# Minibinder variants against a clostridial Lrp/AsnC regulator

The target was an Lrp/AsnC family transcriptional regulator from Clostridia, possibly a single domain of it.

Target sequence: MDEIDKKILKTLQHNGRVSIKDLSAQINLTPPAVSERIKRLENQGIILGYTAIIDTQKIGLSILALINVSMRADKHKEFYKFIRSLDSVTECYHVTGAYCMVVTVYCKSMTDLEHVINLVQQYGDTNTLLVLSRPISQRPFF

Starting binder sequence: RHHVEIALSIAKAIKRQVDAIFDPSSEAGKAAFAAGLKAFLAANGVDEKSDEEDYWRVRRQFVTERRFLKERQQDALEDAIDDLELLLKALQ

A model of the two together, with the target as the first chain:
């Protein structure tokens, strides 16, 4: 992966709907050359997909929490199956340290968050971090 | 017990095949990507000779849909394998 590929990836992270024509102009390459690079990045699995960036507060999901969970290793598989069934969960990280899992949840109310916490607590001890703000949000990896 | 062992072996074989068709470095993965893309383009009325922006738009959609399919299929097979391993352990 060269510096041109990195410029392509950076542009796509800002605008996944950028046209080949506009991207070609920004990078100073011909449309076929840009297209072939993007196809290669997709074929190699470097580009995994394209999606929208959503303001979750504007869709009523005003509460973001990180639930740390400590549980026995023999509970992990059952926990993953359970977590995949919860629509409020958007991410689950298997981590090192005092906890084994960190679960990202978006909820419409504190009542909904309490319900999710109670369900997760059946698998182990939890420590919930209520996210007050995101001073740095998603940005390009370069 | 014997039937569970057979089911587990089959599930693991299917899991290996699914992992291979989504592995971009494998020949099976490259072939599956190409075949899937061709079918997806055809279903959307687009081919390599179509307008570049139409082709590009549909290709982006394919890459995104394929990722979600990969995640769902791999998760489902892992769950099935884990369930069968637990059942086999309980039958010992």
């Amino acid at each position: 992966m060269d510096e041109i590929d990195k410029k392509i990836l950076k542009t796509l992270q800002h605008n996944g709907r950028v046209s080949i024509k506009d991207l070609s102009a920004q990078i100073n390459l011909t449309p076929p050359a840009v297209s072939e690079r993007i196809k290669r990045l997709e074929n190699q699995g470097i580009i995994l997909g394209y999606t929208a960036i959503i303001d979750t507060q504007k869709i009523g999901l005003s509460i973001l929490a990180l639930i740390n969970v400590s549980m026995r290793a023999d509970k992990h598989k059952e926990f993953y199956k359970f977590i995949r069934s919860l629509d409020s969960v958007t991410e689950c990280y298997h981590v090192t340290g005092a906890y084994c899992m960190v679960v990202t949840v978006y909820c419409k109310s504190m009542t909904d968050l309490e319900h999710v916490i109670n369900l997760v607590q059946q698998y182990g001890d939890t420590n919930t971090l209520l996210v007050l703000s995101r001073p740095i949000s998603q940005r390009p990896f370069f | 017990r014997h039937h569970v062992e057979i089911a587990l072996s089959i599930a693991k074989a299917i899991k290996r095949q699914v992992d291979a068709i989504f592995d971009p470095s494998s020949e099976a993965g490259k072939a599956a990507f190409a075949a899937g893309l061709k079918a997806f383009l055809a279903a959307n009325g687009v081919d390599e000779k179509s307008d570049e922006e139409d082709y590009w738009r549909v290709r982006r959609q394919f890459v995104t849909e394929r990722r979600f399919l990969k995640e769902r299929q791999q998760d489902a097979l892992e769950d099935a394998i884990d369930d069968l391993e637990l059942l086999l352990k309980a039958l010992q």

Every structure and effect on binding below came from a predictive model, so each is a plausible estimate and none is a measurement.

## The central stretch of binder helix 3

The first design carried Y55W, at a binder tyrosine that rested against target K39. Predicted binding was essentially unchanged, and the starting design remained the running best. The tryptophan lay against the same lysine, while binder E53 gained a hydrogen bond to the backbone of target K21 and binder E52 lost touch with target I20. Either ring apparently gave the lysine's hydrocarbon stem an adequate surface.

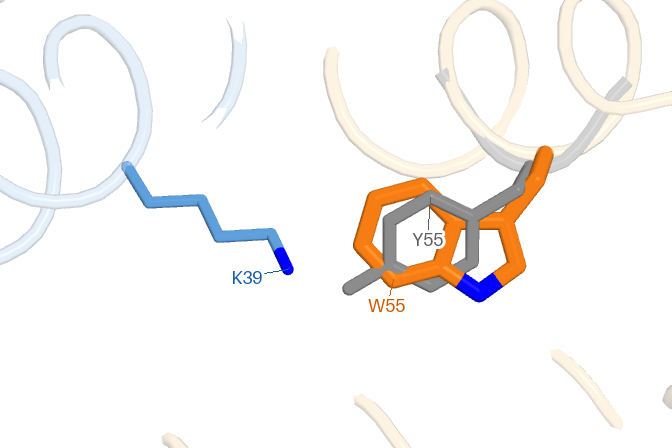
Binder substitution Y55W beside target K39, with the old side chain in gray, the new one in orange and the target in blue. These views use one predicted model apiece and draw its polar contacts as dashes; the text counts only contacts that most of the models share.

T64A removed a binder hydroxyl that had formed a hydrogen bond to the backbone of target Y50. This design scored below the running best and was set aside. It could not be placed on the target with confidence, so its contacts were unknown. Alanine has no side-chain group for hydrogen bonding, which made loss of that bond the likely cost.

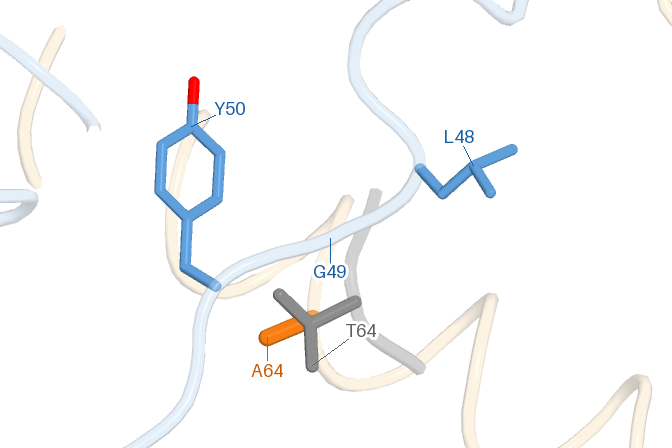
Binder substitution T64A with target L48, G49 and Y50.

Binder R60 hydrogen-bonded to the backbone of target G16 and V18 and lay against target R17 and Y50. With R60Y, predicted binding was greatly reduced, and no reliable bound arrangement emerged. Arginine can donate hydrogen bonds to several backbone carbonyls from the end of a flexible chain. A rigid ring with a single hydroxyl probably could not serve this target loop in the same way.

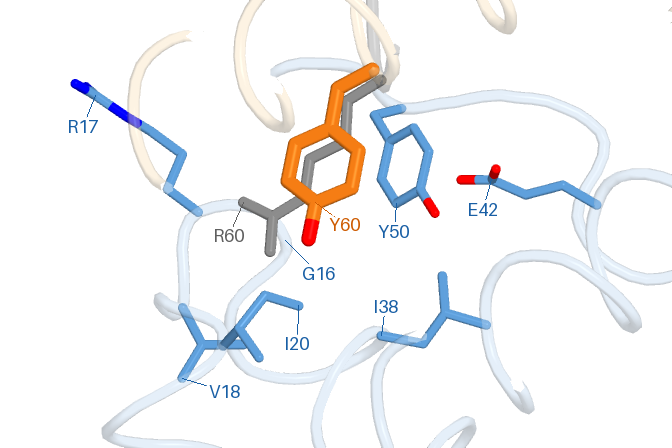
Binder substitution R60Y among target residues including G16, R17, V18 and Y50.

## Along helix 3, between target R84 and I20

Farther along the helix, D79M replaced a binder aspartate that formed a salt bridge with target R84. The design scored about level with the running best and was not carried forward. Methionine packed against R84, and binder E53 picked up a hydrogen bond to the backbone of target K21. Contact along the arginine side chain may have made up for the lost charge pair.

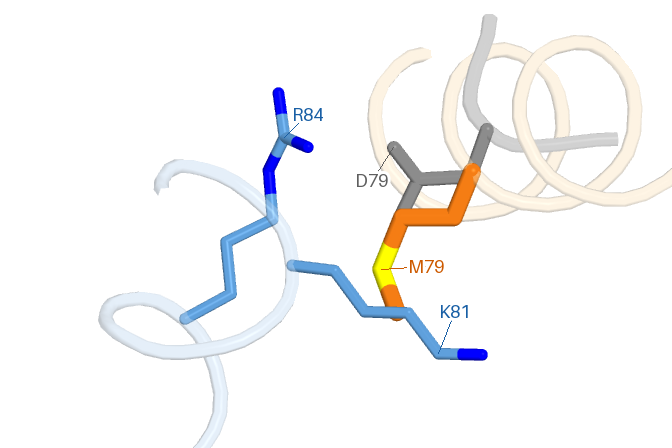
Binder substitution D79M near target K81 and R84.

V63R put a long, positively charged side chain where the binder's valine had sat against target E42. This design was predicted to bind far worse, and its position on the target was uncertain. An arginine beside a glutamate might suggest a salt bridge, but opposite charges help only when there is room to pair them. The space filled by valine was probably too tight.

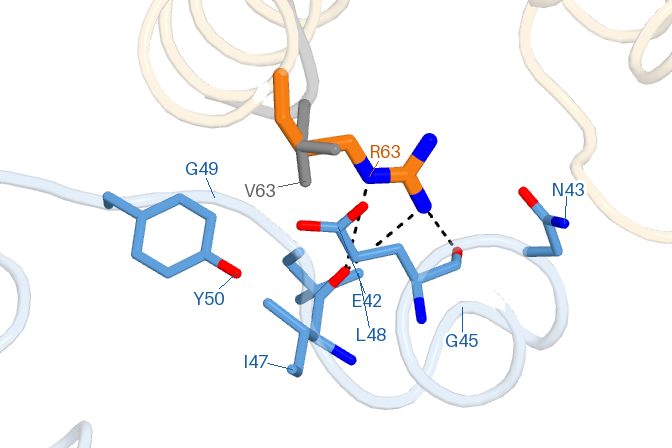
Binder substitution V63R among target residues including E42, N43, L48 and Y50.

The next design reversed a charge with E52R, at a binder glutamate that touched target I20. It scored far below the running best and gave no dependable model of the complex. The old contact alone did not explain so large a drop, although the added length or the positive charge may have been unsuitable there.

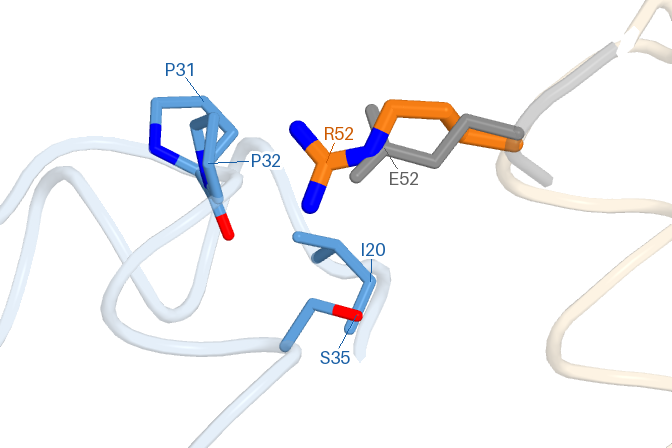
Binder substitution E52R, overlaid on the earlier design's pose, with target I20, P31, P32 and S35.

T64V exchanged the binder hydroxyl that bonded to the backbone of target Y50 for a methyl group. Predicted binding was sharply reduced, and the binder had no trustworthy placement. Valine nearly matches threonine in shape, which pointed to the hydroxyl as the important feature. A methyl facing a polar backbone group could also shut out water without offering a bond, perhaps explaining why valine cost more than alanine.

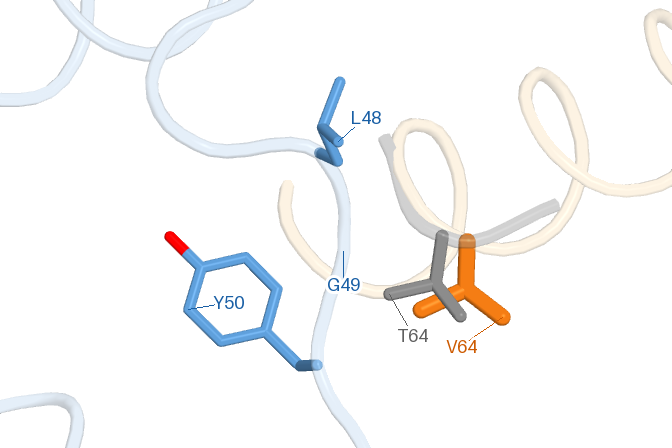
Binder substitution T64V beside target L48, G49 and Y50.

Binder E53 lay against target S19 and hydrogen-bonded to the backbone of target I20. Shortening it by one carbon with E53D left predicted binding about the same, so the starting design was still the running best. The aspartate only grazed S19 and did not make the backbone bond, which suggested that these contacts contributed little.

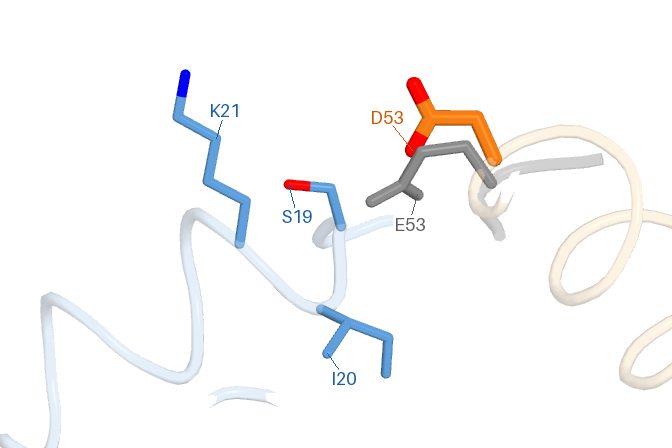
Binder substitution E53D with target S19, I20 and K21.

## The C-terminal half of helix 3

D75N turned a binder aspartate that rested on target R84 into its neutral amide. Predicted binding was improved, and this design became the running best. The asparagine still lay against R84, binder D79 gained contact with target K81, and binder E53 lost its contacts with target S19 and I20. These shifts did not clearly explain the gain. Binder D79 already supplied the salt bridge to R84, so a second negative charge nearby may have been unnecessary.

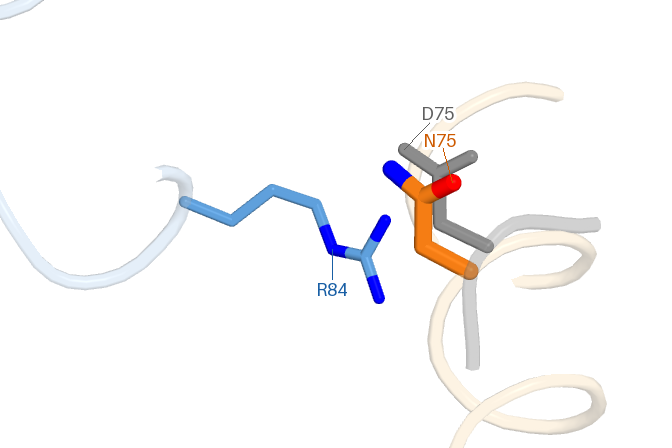
Binder substitution D75N beside target R84.

With N75 in place, R67A cut back a binder arginine that lay across target L48. The design was predicted to bind worse than the running best and was dropped. Alanine scarcely reached the leucine. The arginine had probably been useful as a packing surface, since its long stem can cover a hydrophobic neighbor.

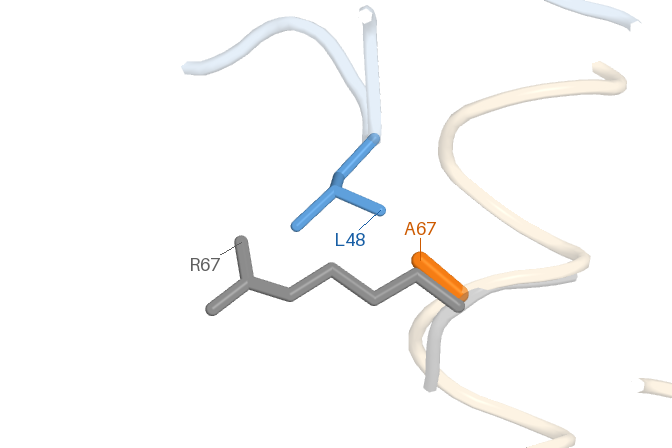
Binder substitution R67A beside target L48.

K89E reversed the charge of a lysine near the binder's C terminus that had no consistent contact with the target. Predicted binding was essentially unchanged, and the lysine was kept. The glutamate found no lasting partner either, as expected for a position outside the interface.

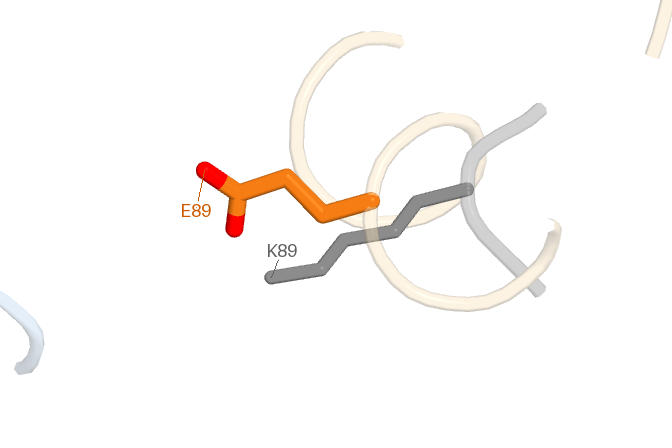
Binder substitution K89E, with no target residue near enough to be drawn.

In the running best, binder D79 touched target K81 as well as forming its salt bridge with target R84. The design with D79Y scored below it. Tyrosine packed against both residues, and binder E78 took up a salt bridge with R84. Methionine had been tolerated here, although before D75N was introduced, so the bulky, rigid ring seemed a likelier cause than loss of charge alone.

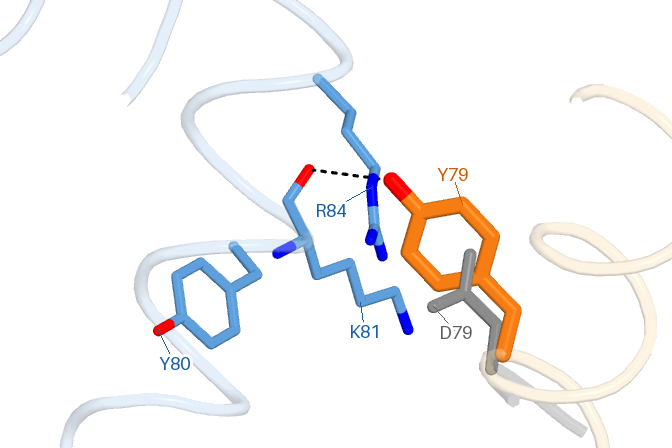
Binder substitution D79Y with target Y80, K81 and R84.

## Facing the target helix around K39 and E42

V63H placed an imidazole ring at the binder valine that contacted target E42. Predicted binding was much reduced, and the complex could not be modelled with confidence. Histidine and arginine are both larger and more polar than valine. Their similar outcomes suggested a site suited to a compact nonpolar group, though they did not separate size from polarity.

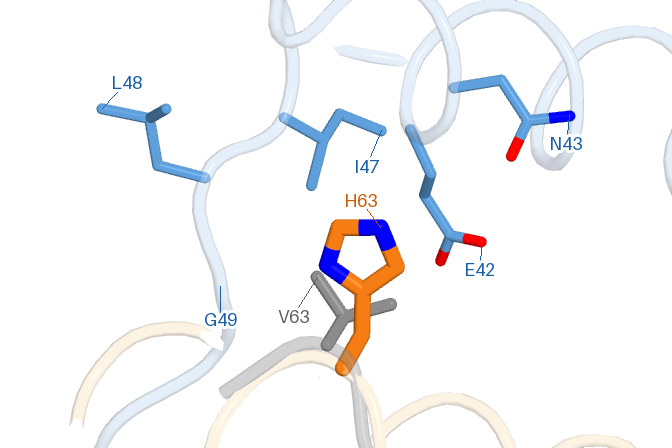
Binder substitution V63H with target E42, N43, I47, L48 and G49.

W56M replaced a binder tryptophan that, in the running best, lay against target I20, S35, I38 and K39. This design was predicted to bind better and became the running best, carrying both M56 and N75. Methionine touched the same target residues. Nearby, binder E52 moved from target I20 to P31 and hydrogen-bonded to target S35, and binder E53 regained contact with target S19. Binder F33 lost touch with target N43, and binder D82 lost a salt bridge with target K77. The slimmer, flexible side chain may have fitted the partly hydrophobic patch more easily and let its neighbors settle against the target.

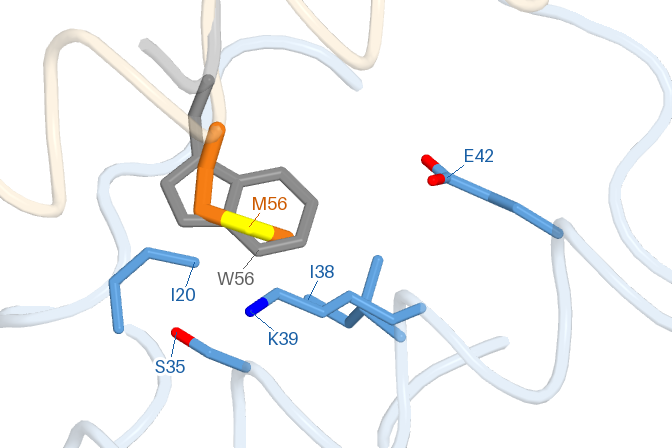
Binder substitution W56M among target I20, S35, I38, K39 and E42.

## Target K77 and the loop from L48 to Y50

Binder D82 still rested against target K77, and D82V made this position nonpolar. The design scored above the running best and replaced it, adding V82 to M56 and N75. Valine packed against target K77 and E78, and binder L86 also came into contact with target E78. Removing a negative charge near that glutamate may have eased repulsion while giving the stems of both target side chains a nonpolar surface.

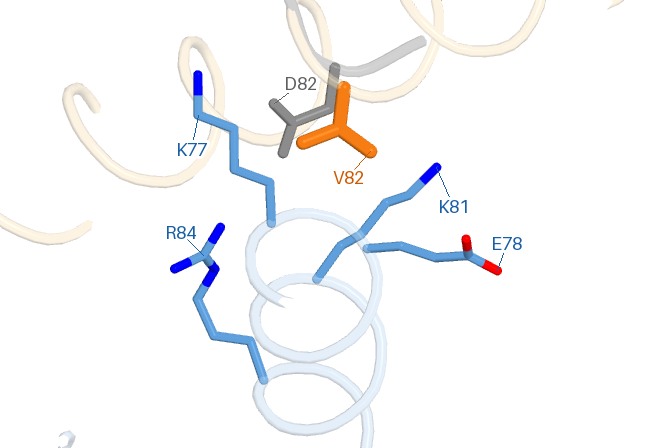
Binder substitution D82V with target K77, E78, K81 and R84.

T64F introduced an aromatic ring at the binder threonine that hydrogen-bonded to the backbone of target Y50. The design was predicted to bind far worse than the running best. Phenylalanine made only glancing contact with Y50, which binder V63 now touched. Like alanine and valine, it lacked the hydroxyl, and its bulk probably added to the cost.

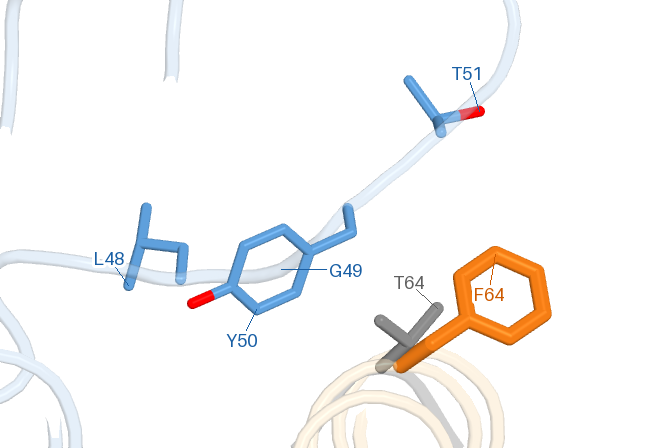
Binder substitution T64F beside target L48, G49, Y50 and T51.

R67H put a shorter, ring-bearing side chain at the binder arginine that covered target L48. Predicted binding was about unchanged, and the running best kept its arginine. Histidine maintained the contact with L48, and binder N75 gained a hydrogen bond to target R84. Taken with the alanine result, this suggested that the position needed enough side chain to reach the leucine more than it needed a positive charge.

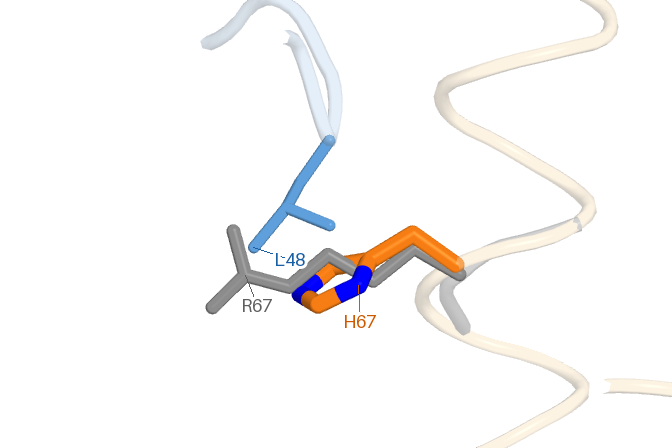
Binder substitution R67H beside target L48.

## The whole interface

The best design overall combined W56M, D75N and D82V. It scored far above the starting design, and its interface was predicted with confidence.

Final binder sequence: RHHVEIALSIAKAIKRQVDAIFDPSSEAGKAAFAAGLKAFLAANGVDEKSDEEDYMRVRRQFVTERRFLKERQQNALEDAIVDLELLLKALQ

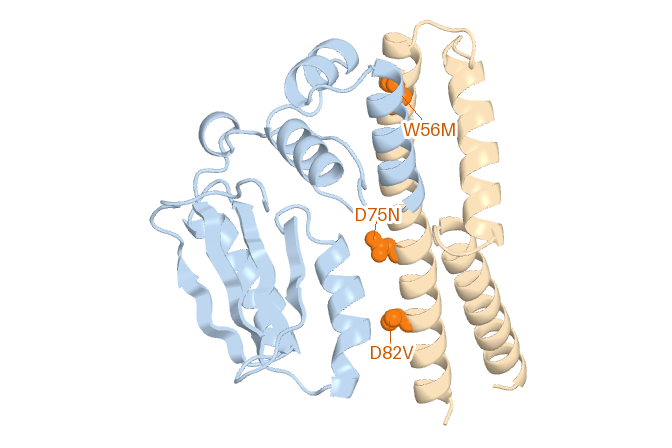
The final complex, with the target in pale blue, the binder in pale orange and the side chains that differ from the start as orange spheres.

The predictions favored a binder that laid one long helix across the target and anchored it to the backbone of the target's loops. Binder R60 bonded to target G16 and V18, and binder T64 to target Y50. Every replacement tried at these positions reduced predicted binding, so arginine and a small hydroxyl-bearing side chain were the choices to preserve. Between them, binder position 63 favored compact valine against target E42 and L48. Binder R59 formed a salt bridge with target E42 and a hydrogen bond to target N43, but it was never varied.

Around this core, the predictions preferred flexible methionine to tryptophan at binder position 56, against target I20 and I38, and glutamate to arginine at position 52. Binder position 67 needed enough reach to cover target L48. Opposite the target helix bearing K77 to R84, they favored neutral asparagine at binder position 75 and small, nonpolar valine at 82, while binder D79, D83 and E85 supplied salt bridges. Binder positions 53, 55 and 89 each tolerated the one alternative tried.

By these predictions, the binder changes to avoid were losing the hydroxyl at 64, putting tyrosine at 60 or 79, placing large polar residues at 63, introducing arginine at 52, and trimming 67 to alanine.